The target is a DUF4426 domain-containing protein from Porticoccaceae: MKNKANWSCLGLLIAALWSAHGAWAEDRPFREFGDYRVYYSAFNSSFVDPDIAATYEIVRGRDRGLINIAVVPMGTMGGRPAQVSGHVSNIFAQRQKLDFFEVREGDAVYYLAPFRFEHEDSLTFNVTVKPAPDLPSYTLSFQKTFYRDR

The starting binder is a 124-residue nanobody: QVQLQESGGGLVQAGGSLRLSCAASGRTSSLNVMGWFRQAPGKEREFVAAIRLRSGTTYDADSVKGRFAISRDNAKNTVYLQMNSLKPEDTAVYYCAAWLIRPSVGDDTITSYWGQGTQVTVSS

Backbone model:
């Protein structure tokens, strides 16, 4: 006879493993600094939510990109206010300052900065984050190539 | 795993010409871009010219536009910088550079390779 406890325990164990693996396999890149995760992404301006673009007067275009930084305390899902600054450079050493502004969505916040790119620009982003006034600044760097026809 | 060897530098009179060469060796088949930077004494290194190896698209700094031309010979894994109408302010060490770009989810990898440099001196 199938033991009712054994079958139930097996199903529960499998579900827990799938849930844990799914949560840890999230594609969103981050760097850990102390008790914070700093999530980062850069994308064409066409991917920004139209309501966000209208609210924050974001210029969208084929040669316009946005970088998103979220400073998230460990064990939470929402970004918190932080100081965020940085620059972006191409492989030809031409630099642009990243002028970050805060975006609020409910109790969560994140930071956007516009940048321009040429077709097939391979860009290096250098970002400095100060998660709280009493904590040191942390730096991160990442790279992405942008295409004007995408 | 990519090595760059520059050649063709030297001393030339103002108004003259030189052709620099940069030969790439090693795992070169995945290189995306090759180009040239220069550094004069007391100045920051500056971009000169670059070429995308697959498409042949070229890029020139404003300071050299119309005077310098970059070209490639993919069979030899070599790029050339033809420098014409040379001026004393073109005097610098010229560095070859190459970039390998590997797309990835959320974050690309850009690896740069640099040569040792070749001196170009333009006398007035």
């Amino acid at each position: 006879m199938k033991n009712k406890a054994n079958w139930s325990c097996l199903g529960l164990l499998i579900a827990a493993l799938w849930s844990a693996h799914g949560a840890w396999a999230e594609d969103r890149p981050f760097r850990e600094f102390g008790d914070y995760r700093v999530y980062y992404s850069a994308f064409n301006s066409s991917f920004v939510d139209p309501d966000i673009a209208a609210t924050y007067e974001i210029v969208r275009g084929r040669d316009r990109g946005l970088i998103n930084i979220a400073v998230v305390p460990m064990g939470t899902m929402g970004g918190r206010p932080a100081q965020v600054s940085g620059h972006v450079s191409n492989i030809f050493a031409q630099r642009q300052k990243l002028d970050f502004f805060e975006v609020r969505e409910g109790d969560a916040v994140y930071y956007l900065a516009p940048f321009r790119f040429e077709h097939e620009d391979s860009l290096t982003f250098n970002v400095t984050v100060k998660p709280a006034p009493d904590l040191p600044s942390y730096t991160l760097s990442f790279q992405k190539t942008f295409y004007r026809d995408r | 795993q990519v090595q760059l060897q520059e050649s063709g530098g030297g001393l030339v009179q103002a108004g003259g010409s030189l052709r620099l060469s940069c030969a790439a060796s090693g795992r070169t088949s995945s290189l995306n871009v090759m180009g040239w930077f220069r550094q004069a004494p007391g100045k920051e290194r500056e971009f000169v010219a670059a070429i995308r190896l697959r498409s042949g698209t070229t890029y020139d700094a404003d300071s050299v536009k119309g005077r310098f031309a970059i070209s490639r010979d993919n069979a030899k894994n070599t790029v050339y910088l033809q420098m014409n109408s040379l001026k004393p302010e073109d005097t610098a060490v010229y560095y070859c550079a190459a970039w390998l770009i590997r797309p990835s989810v959320g974050d690309d990898t850009i690896t740069s390779y640099w040569g040792q440099g070749t001196q170009v001196t333009v006398s007035s």

Residues are numbered sequentially along each chain, not by an antibody scheme. All structures and outcomes here are computed, not measured.

The site consists mostly of target strands and their adjoining loops. One loop presents the hydrophobic pair Ile91 and Phe92. The binder meets the isoleucine with Val33, Trp99 and Ile110, and the phenylalanine with Phe37, Phe47, Ala50 and Tyr59. Binder Arg52, in CDR2, forms a salt bridge with target Glu120, while CDR3 reaches target Ser122 and hydrogen bonds along the strand from Phe142 to Thr145.

Each mutant is made from, and compared with, the best design so far, called the reference.

Changing binder Asp108 to Asn and Thr109 to Ala gives a far poorer predicted binder. Asp108 hydrogen bonds to target Gln143 and Thr145 and lies against Lys144, whereas Thr109 only grazes the target. Losing a negative charge beside a lysine may be the problem, but the mutant has no reliable pose and neither substitution is tested alone.

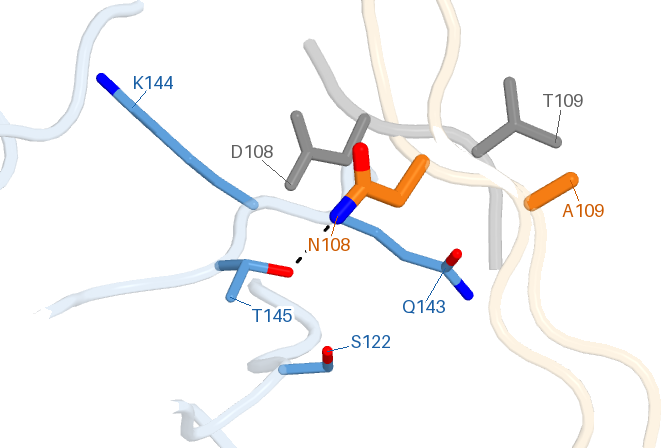
Asp108 to Asn and Thr109 to Ala, with old side chains gray, new ones orange, and target Gln143, Lys144 and Thr145 blue. Only one of the repeated predictions is pictured each time, with dashes for its possible hydrogen bonds; a bond that most other predictions lack is treated as absent in the text.

With Ile110 to Tyr, the design ranks far worse. The isoleucine nestles among target Ile91, Ser122 and Gln143, making a backbone hydrogen bond to the glutamine. The mutant cannot be placed with confidence, perhaps because an aromatic ring is too bulky for this space.

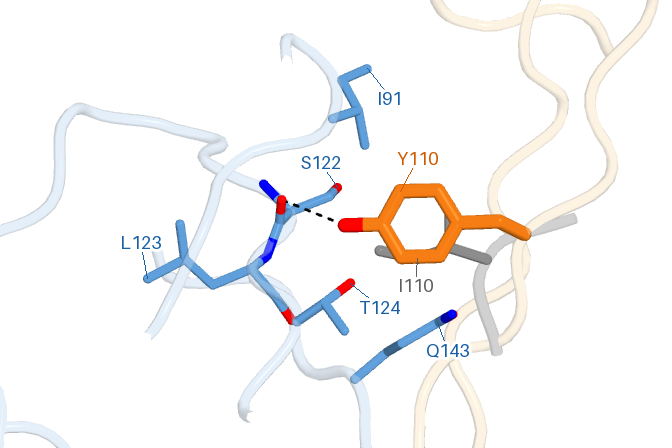
Ile110 to Tyr, among target Ile91, Ser122 and Gln143.

The Ile101 to Leu mutant ranks worse. Ile101, in CDR3, rests on target Ser122, and with leucine the binding pose becomes uncertain. The two side chains are isomers, which suggests that shape matters here beyond hydrophobicity.

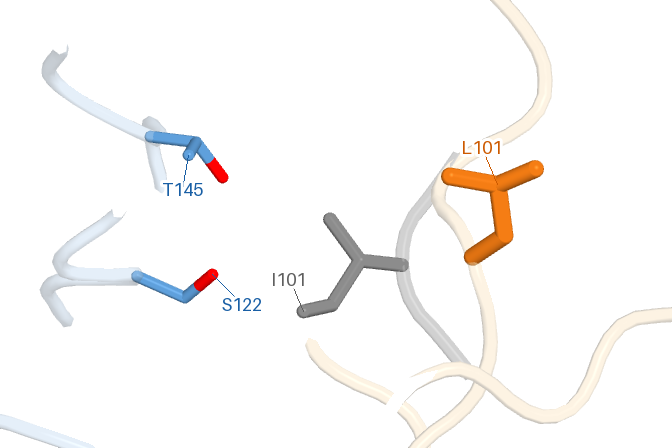
Ile101 to Leu, overlaid on the reference pose beside target Ser122 and Thr145.

Combining Arg52 to Gln with Ile101 to Thr yields a poorer predicted binder. Glutamine cannot reproduce the salt bridge to target Glu120, and threonine offers target Ser122 a smaller, more polar partner. No dependable pose emerges, and either change could be responsible.

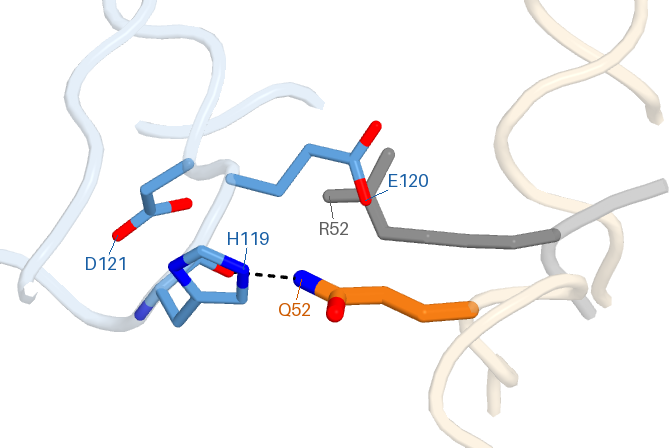
Arg52 to Gln, near target His119, Glu120 and Asp121.

Gly106 to Asn, in CDR3, ranks far better and becomes the reference. Glycine only brushes target Pro29, while asparagine settles against it. The added side chain probably fills unused space, and it may also restrain the loop, since glycine allows unusual backbone freedom.

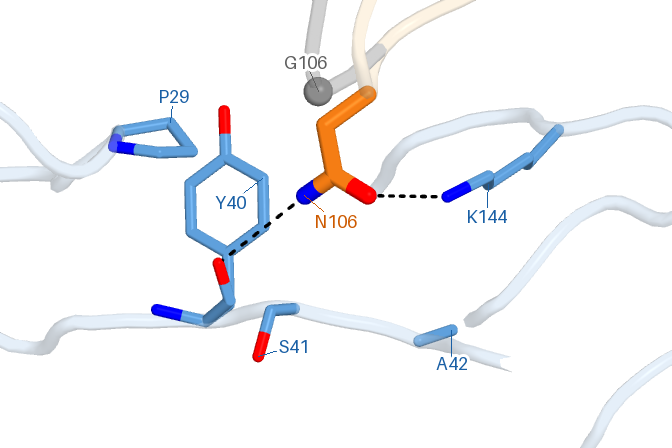
Gly106 to Asn, with target Pro29, Tyr40 and Lys144.

Changing Arg52 to Tyr makes a far poorer predicted binder. The ring contacts target Phe92 and Glu120, but the salt bridge and the hydrogen bond to the glutamate's backbone are gone. The pose also shifts, and binder Trp99 loses a contact it has with target Phe92 in the reference. Aromatic packing seems an inadequate trade for the arginine's polar interactions.

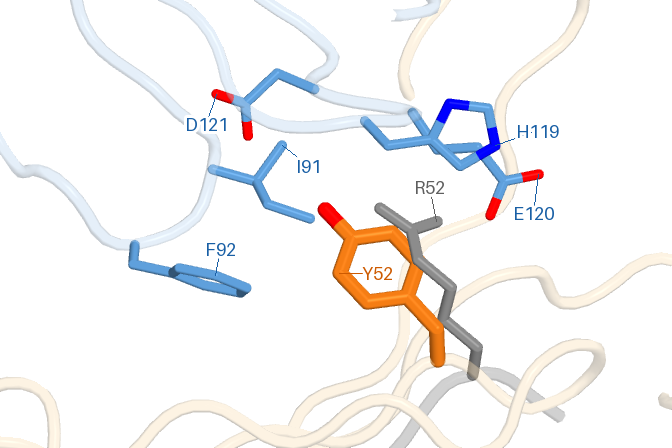
Arg52 to Tyr, beside target Phe92 and Glu120.

Ile101 to Val ranks far worse. Valine, just one carbon smaller, still rests on target Ser122, so the contacts do not explain the size of the drop. A conservative substitution is not necessarily a harmless one.

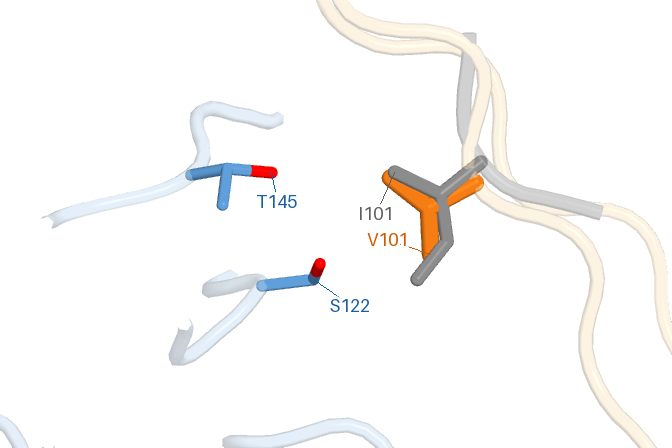
Ile101 to Val, with target Ser122 and Thr145.

A mutant carrying Ile101 to Ser and Asp108 to Tyr ranks far worse. Serine removes most of the side chain that meets target Ser122, and tyrosine puts a large neutral ring where a small acid meets target Lys144 and Thr145. Both are plausible costs, though the complex is too uncertain to reveal new contacts.

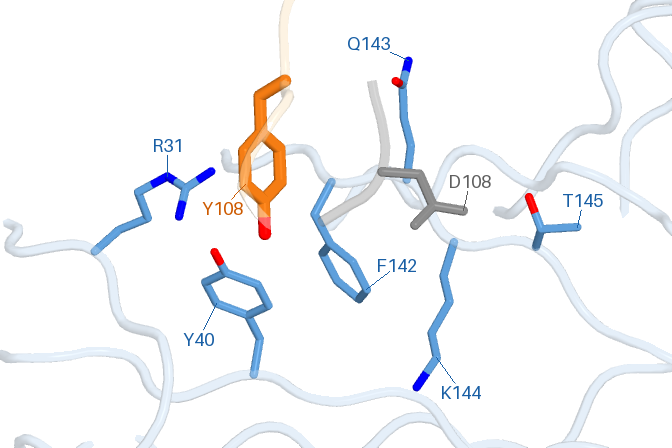
Asp108 to Tyr, superimposed on the reference pose along target Phe142 to Thr145.

Pairing Ile101 to Val with Asp108 to Leu produces a far poorer predicted binder, with no trustworthy placement. Leucine resembles aspartate in outline, but its side chain cannot hydrogen bond to target Thr145. Because the valine is already damaging alone, this mutant says little about the leucine's share.

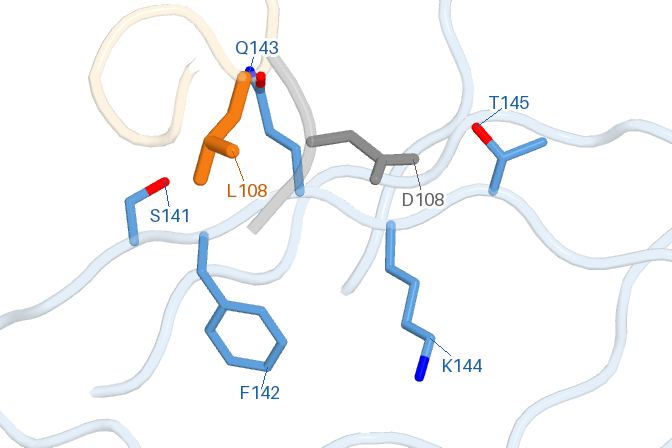
Asp108 to Leu, laid onto the reference pose near target Gln143, Lys144 and Thr145.

Together, Arg52 to Tyr and Asp107 to Ile rank far worse. This time the tyrosine keeps a hydrogen bond to the backbone of target Glu120, though not the salt bridge. Ile107 stays against target Phe142 but lacks the aspartate's salt bridge to Arg31 and its hydrogen bond to the Gln143 backbone. Binder Trp99 again leaves target Phe92. The tyrosine is costly by itself, so the isoleucine's effect is unclear.

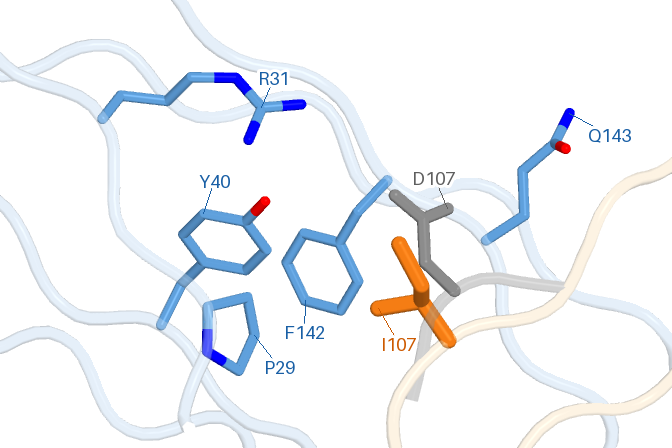
Asp107 to Ile, among target Arg31, Tyr40, Phe142 and Gln143.

Pro103 to Lys with Asp107 to Glu gives a better predicted binder, and both substitutions are carried forward. The proline has no stable contact, whereas the lysine lies against target Tyr147 and hydrogen bonds to it. The longer acid at 107 exchanges target Arg31, Phe142 and Gln143 for a hydrogen bond to Tyr40. Either substitution could supply the gain. Binder Trp99 loses target Phe92 here too, so that contact appears dispensable.

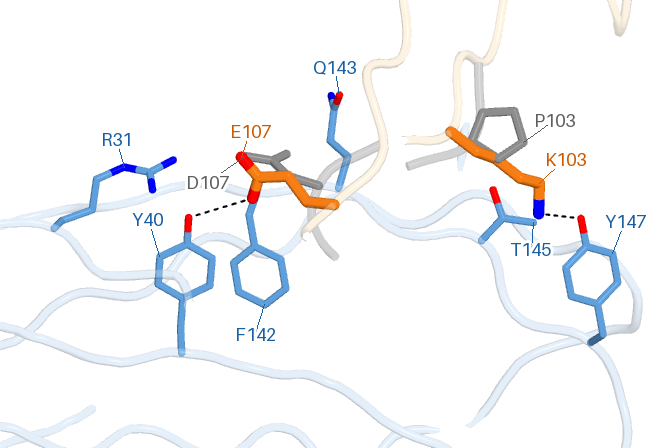
Pro103 to Lys and Asp107 to Glu, with target Arg31, Tyr40 and Tyr147.

Asn106 to Val ranks about the same, and the reference keeps its asparagine. Both side chains sit against target Pro29. This suggests that the earlier gain at 106 owes more to having a side chain there than to the amide group.

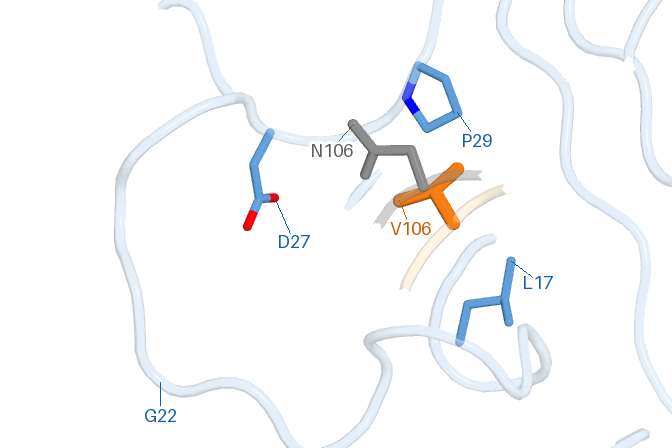
Asn106 to Val, near target Asp27 and Pro29.

When Asn106 to Val is joined by Asp108 to Gly, the mutant ranks far worse and has no well-defined pose. The valine alone is neutral, so this comparison points to position 108. Glycine could still make backbone hydrogen bonds, but it removes the side chain facing target Lys144 and Thr145 and may loosen the loop.

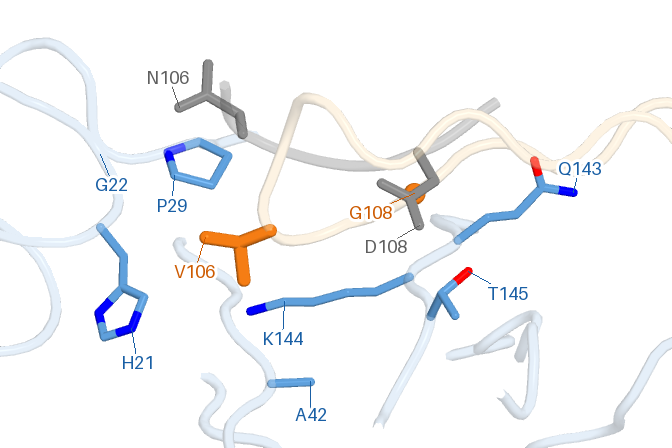
Asn106 to Val and Asp108 to Gly, overlaid on the reference pose with target Pro29, Lys144 and Thr145.

Substituting Tyr59 to Glu and Trp99 to Leu makes a far poorer predicted binder. The new residues still touch target Phe92 and Ile91, respectively, but contacts fail elsewhere. Binder Phe37 leaves target Phe92, binder Ile110 leaves target Ile91, and binder Arg52 loses its salt bridge. The pair seems to disturb the fit around the whole hydrophobic loop.

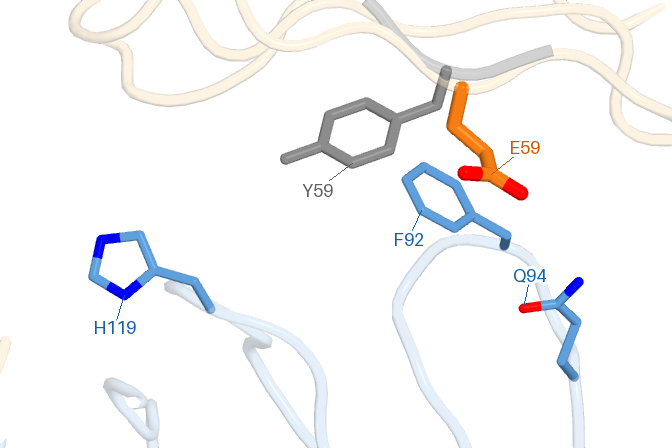
Tyr59 to Glu, beside target Phe92, Gln94 and His119.

The mutant with Glu107 to Asp and Ile110 to Asn ranks far worse, and its position on the target is unresolved. The shorter acid may no longer reach target Tyr40, while asparagine brings a polar group to the hydrophobic contact with target Ile91. Earlier references accommodate Asp107, making position 110 the likelier cause, although it is not isolated.

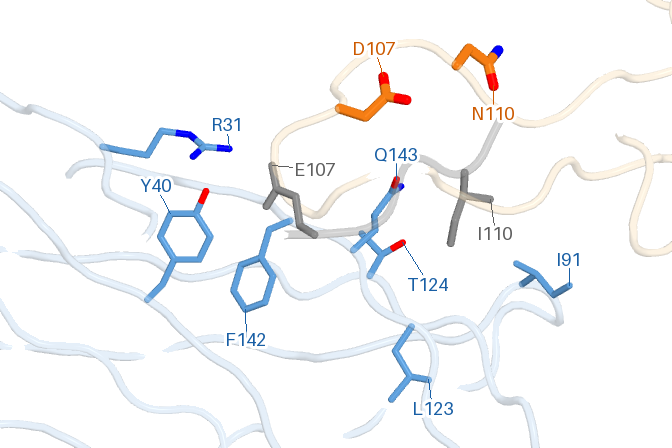
Glu107 to Asp and Ile110 to Asn, superimposed on the reference pose with target Tyr40, Ile91 and Gln143.

With Tyr59 to Lys and Ser104 to Gly, the design ranks better and becomes the reference. Lys59 keeps the contact with target Phe92 and adds a salt bridge to target Glu118, a combination suited to its hydrocarbon stem and charged tip. Position 104 has no stable contact before or after, and binder Lys103 loses its packing against target Tyr147 while keeping the hydrogen bond. The new salt bridge is an attractive explanation, but glycine could also help through loop shape.

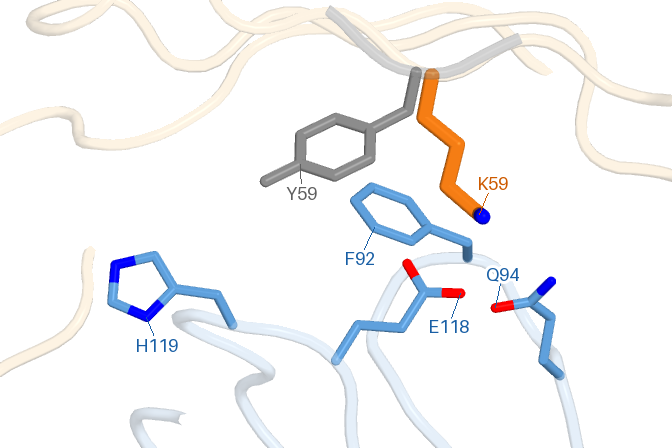
Tyr59 to Lys, with target Phe92 and Glu118.

Arg52 to His plus Lys103 to Ser is a poorer predicted binder. In this reference, Arg52 lies against target Glu120 and hydrogen bonds to its backbone, whereas histidine only skims that residue and target Phe92. Serine gives up the hydrogen bond to target Tyr147, and binder Glu107 stops packing against target Tyr40. Any relief from removing the lysine's charge near target Arg150 apparently fails to cover these losses.

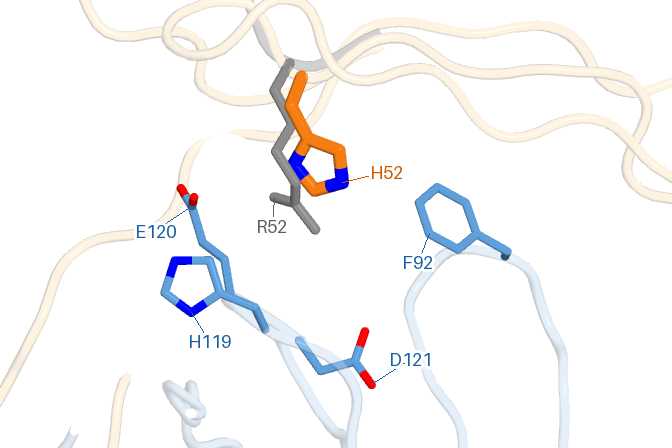
Arg52 to His, near target Phe92 and Glu120.

Changing Trp99 to Val and Asp108 to Thr ranks far worse. Valine offers target Ile91 much less surface than tryptophan does, and threonine removes the charge beside target Lys144. No reliable complex is predicted, and the two effects cannot be separated.

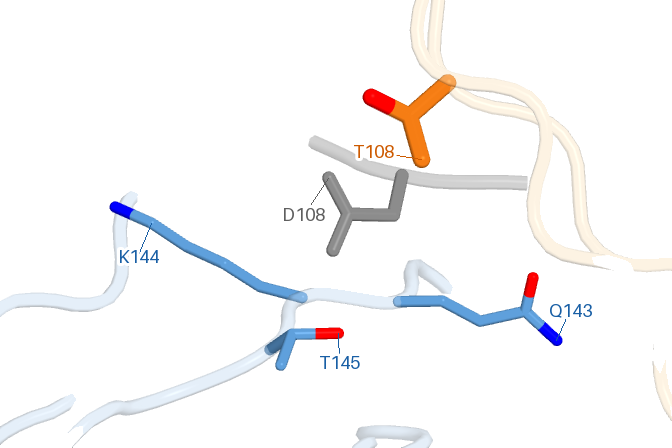
Asp108 to Thr, beside target Gln143, Lys144 and Thr145.

The best design overall carries Tyr59 to Lys, Pro103 to Lys, Ser104 to Gly, Gly106 to Asn and Asp107 to Glu. It ranks far better than the start and has a confidently predicted interface, in which Asn106 also hydrogen bonds to the backbone of target Asp27.

Its sequence is: QVQLQESGGGLVQAGGSLRLSCAASGRTSSLNVMGWFRQAPGKEREFVAAIRLRSGTTKDADSVKGRFAISRDNAKNTVYLQMNSLKPEDTAVYYCAAWLIRKGVNEDTITSYWGQGTQVTVSS

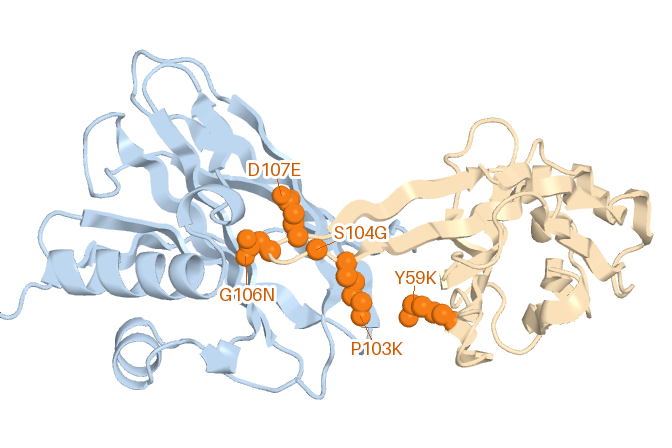
The whole final complex, with the target pale blue, the binder pale orange and side chains that differ from the start as orange spheres.

The predictions favor a binder that encloses target Ile91 and Phe92 in hydrophobic side chains while hydrogen bonding along the target strand at Gln143 and Thr145. On the binder, that means keeping Ile110 for packing, Asp108 as a small acid on the strand, and Ile101 against target Ser122. Arg52 is preferred at target Glu120. Trp99 is changed only in pairs, and binder Val33, Phe37, Phe47 and Ala50 are never varied, so the case for them rests mainly on contacts.

Around this core, the predictions favor a modest side chain, asparagine or valine, at binder position 106 against target Pro29. They also favor long charged residues, with Lys59, Lys103 and Glu107 reaching target Glu118, Tyr147 and Tyr40, respectively, though each is supported only as part of a pair. The changes to avoid in the binder are reshaping Ile101 even subtly, putting an aromatic or polar residue at 110, trading Arg52 for a ring or a shorter neutral side chain, and removing the acid at 108.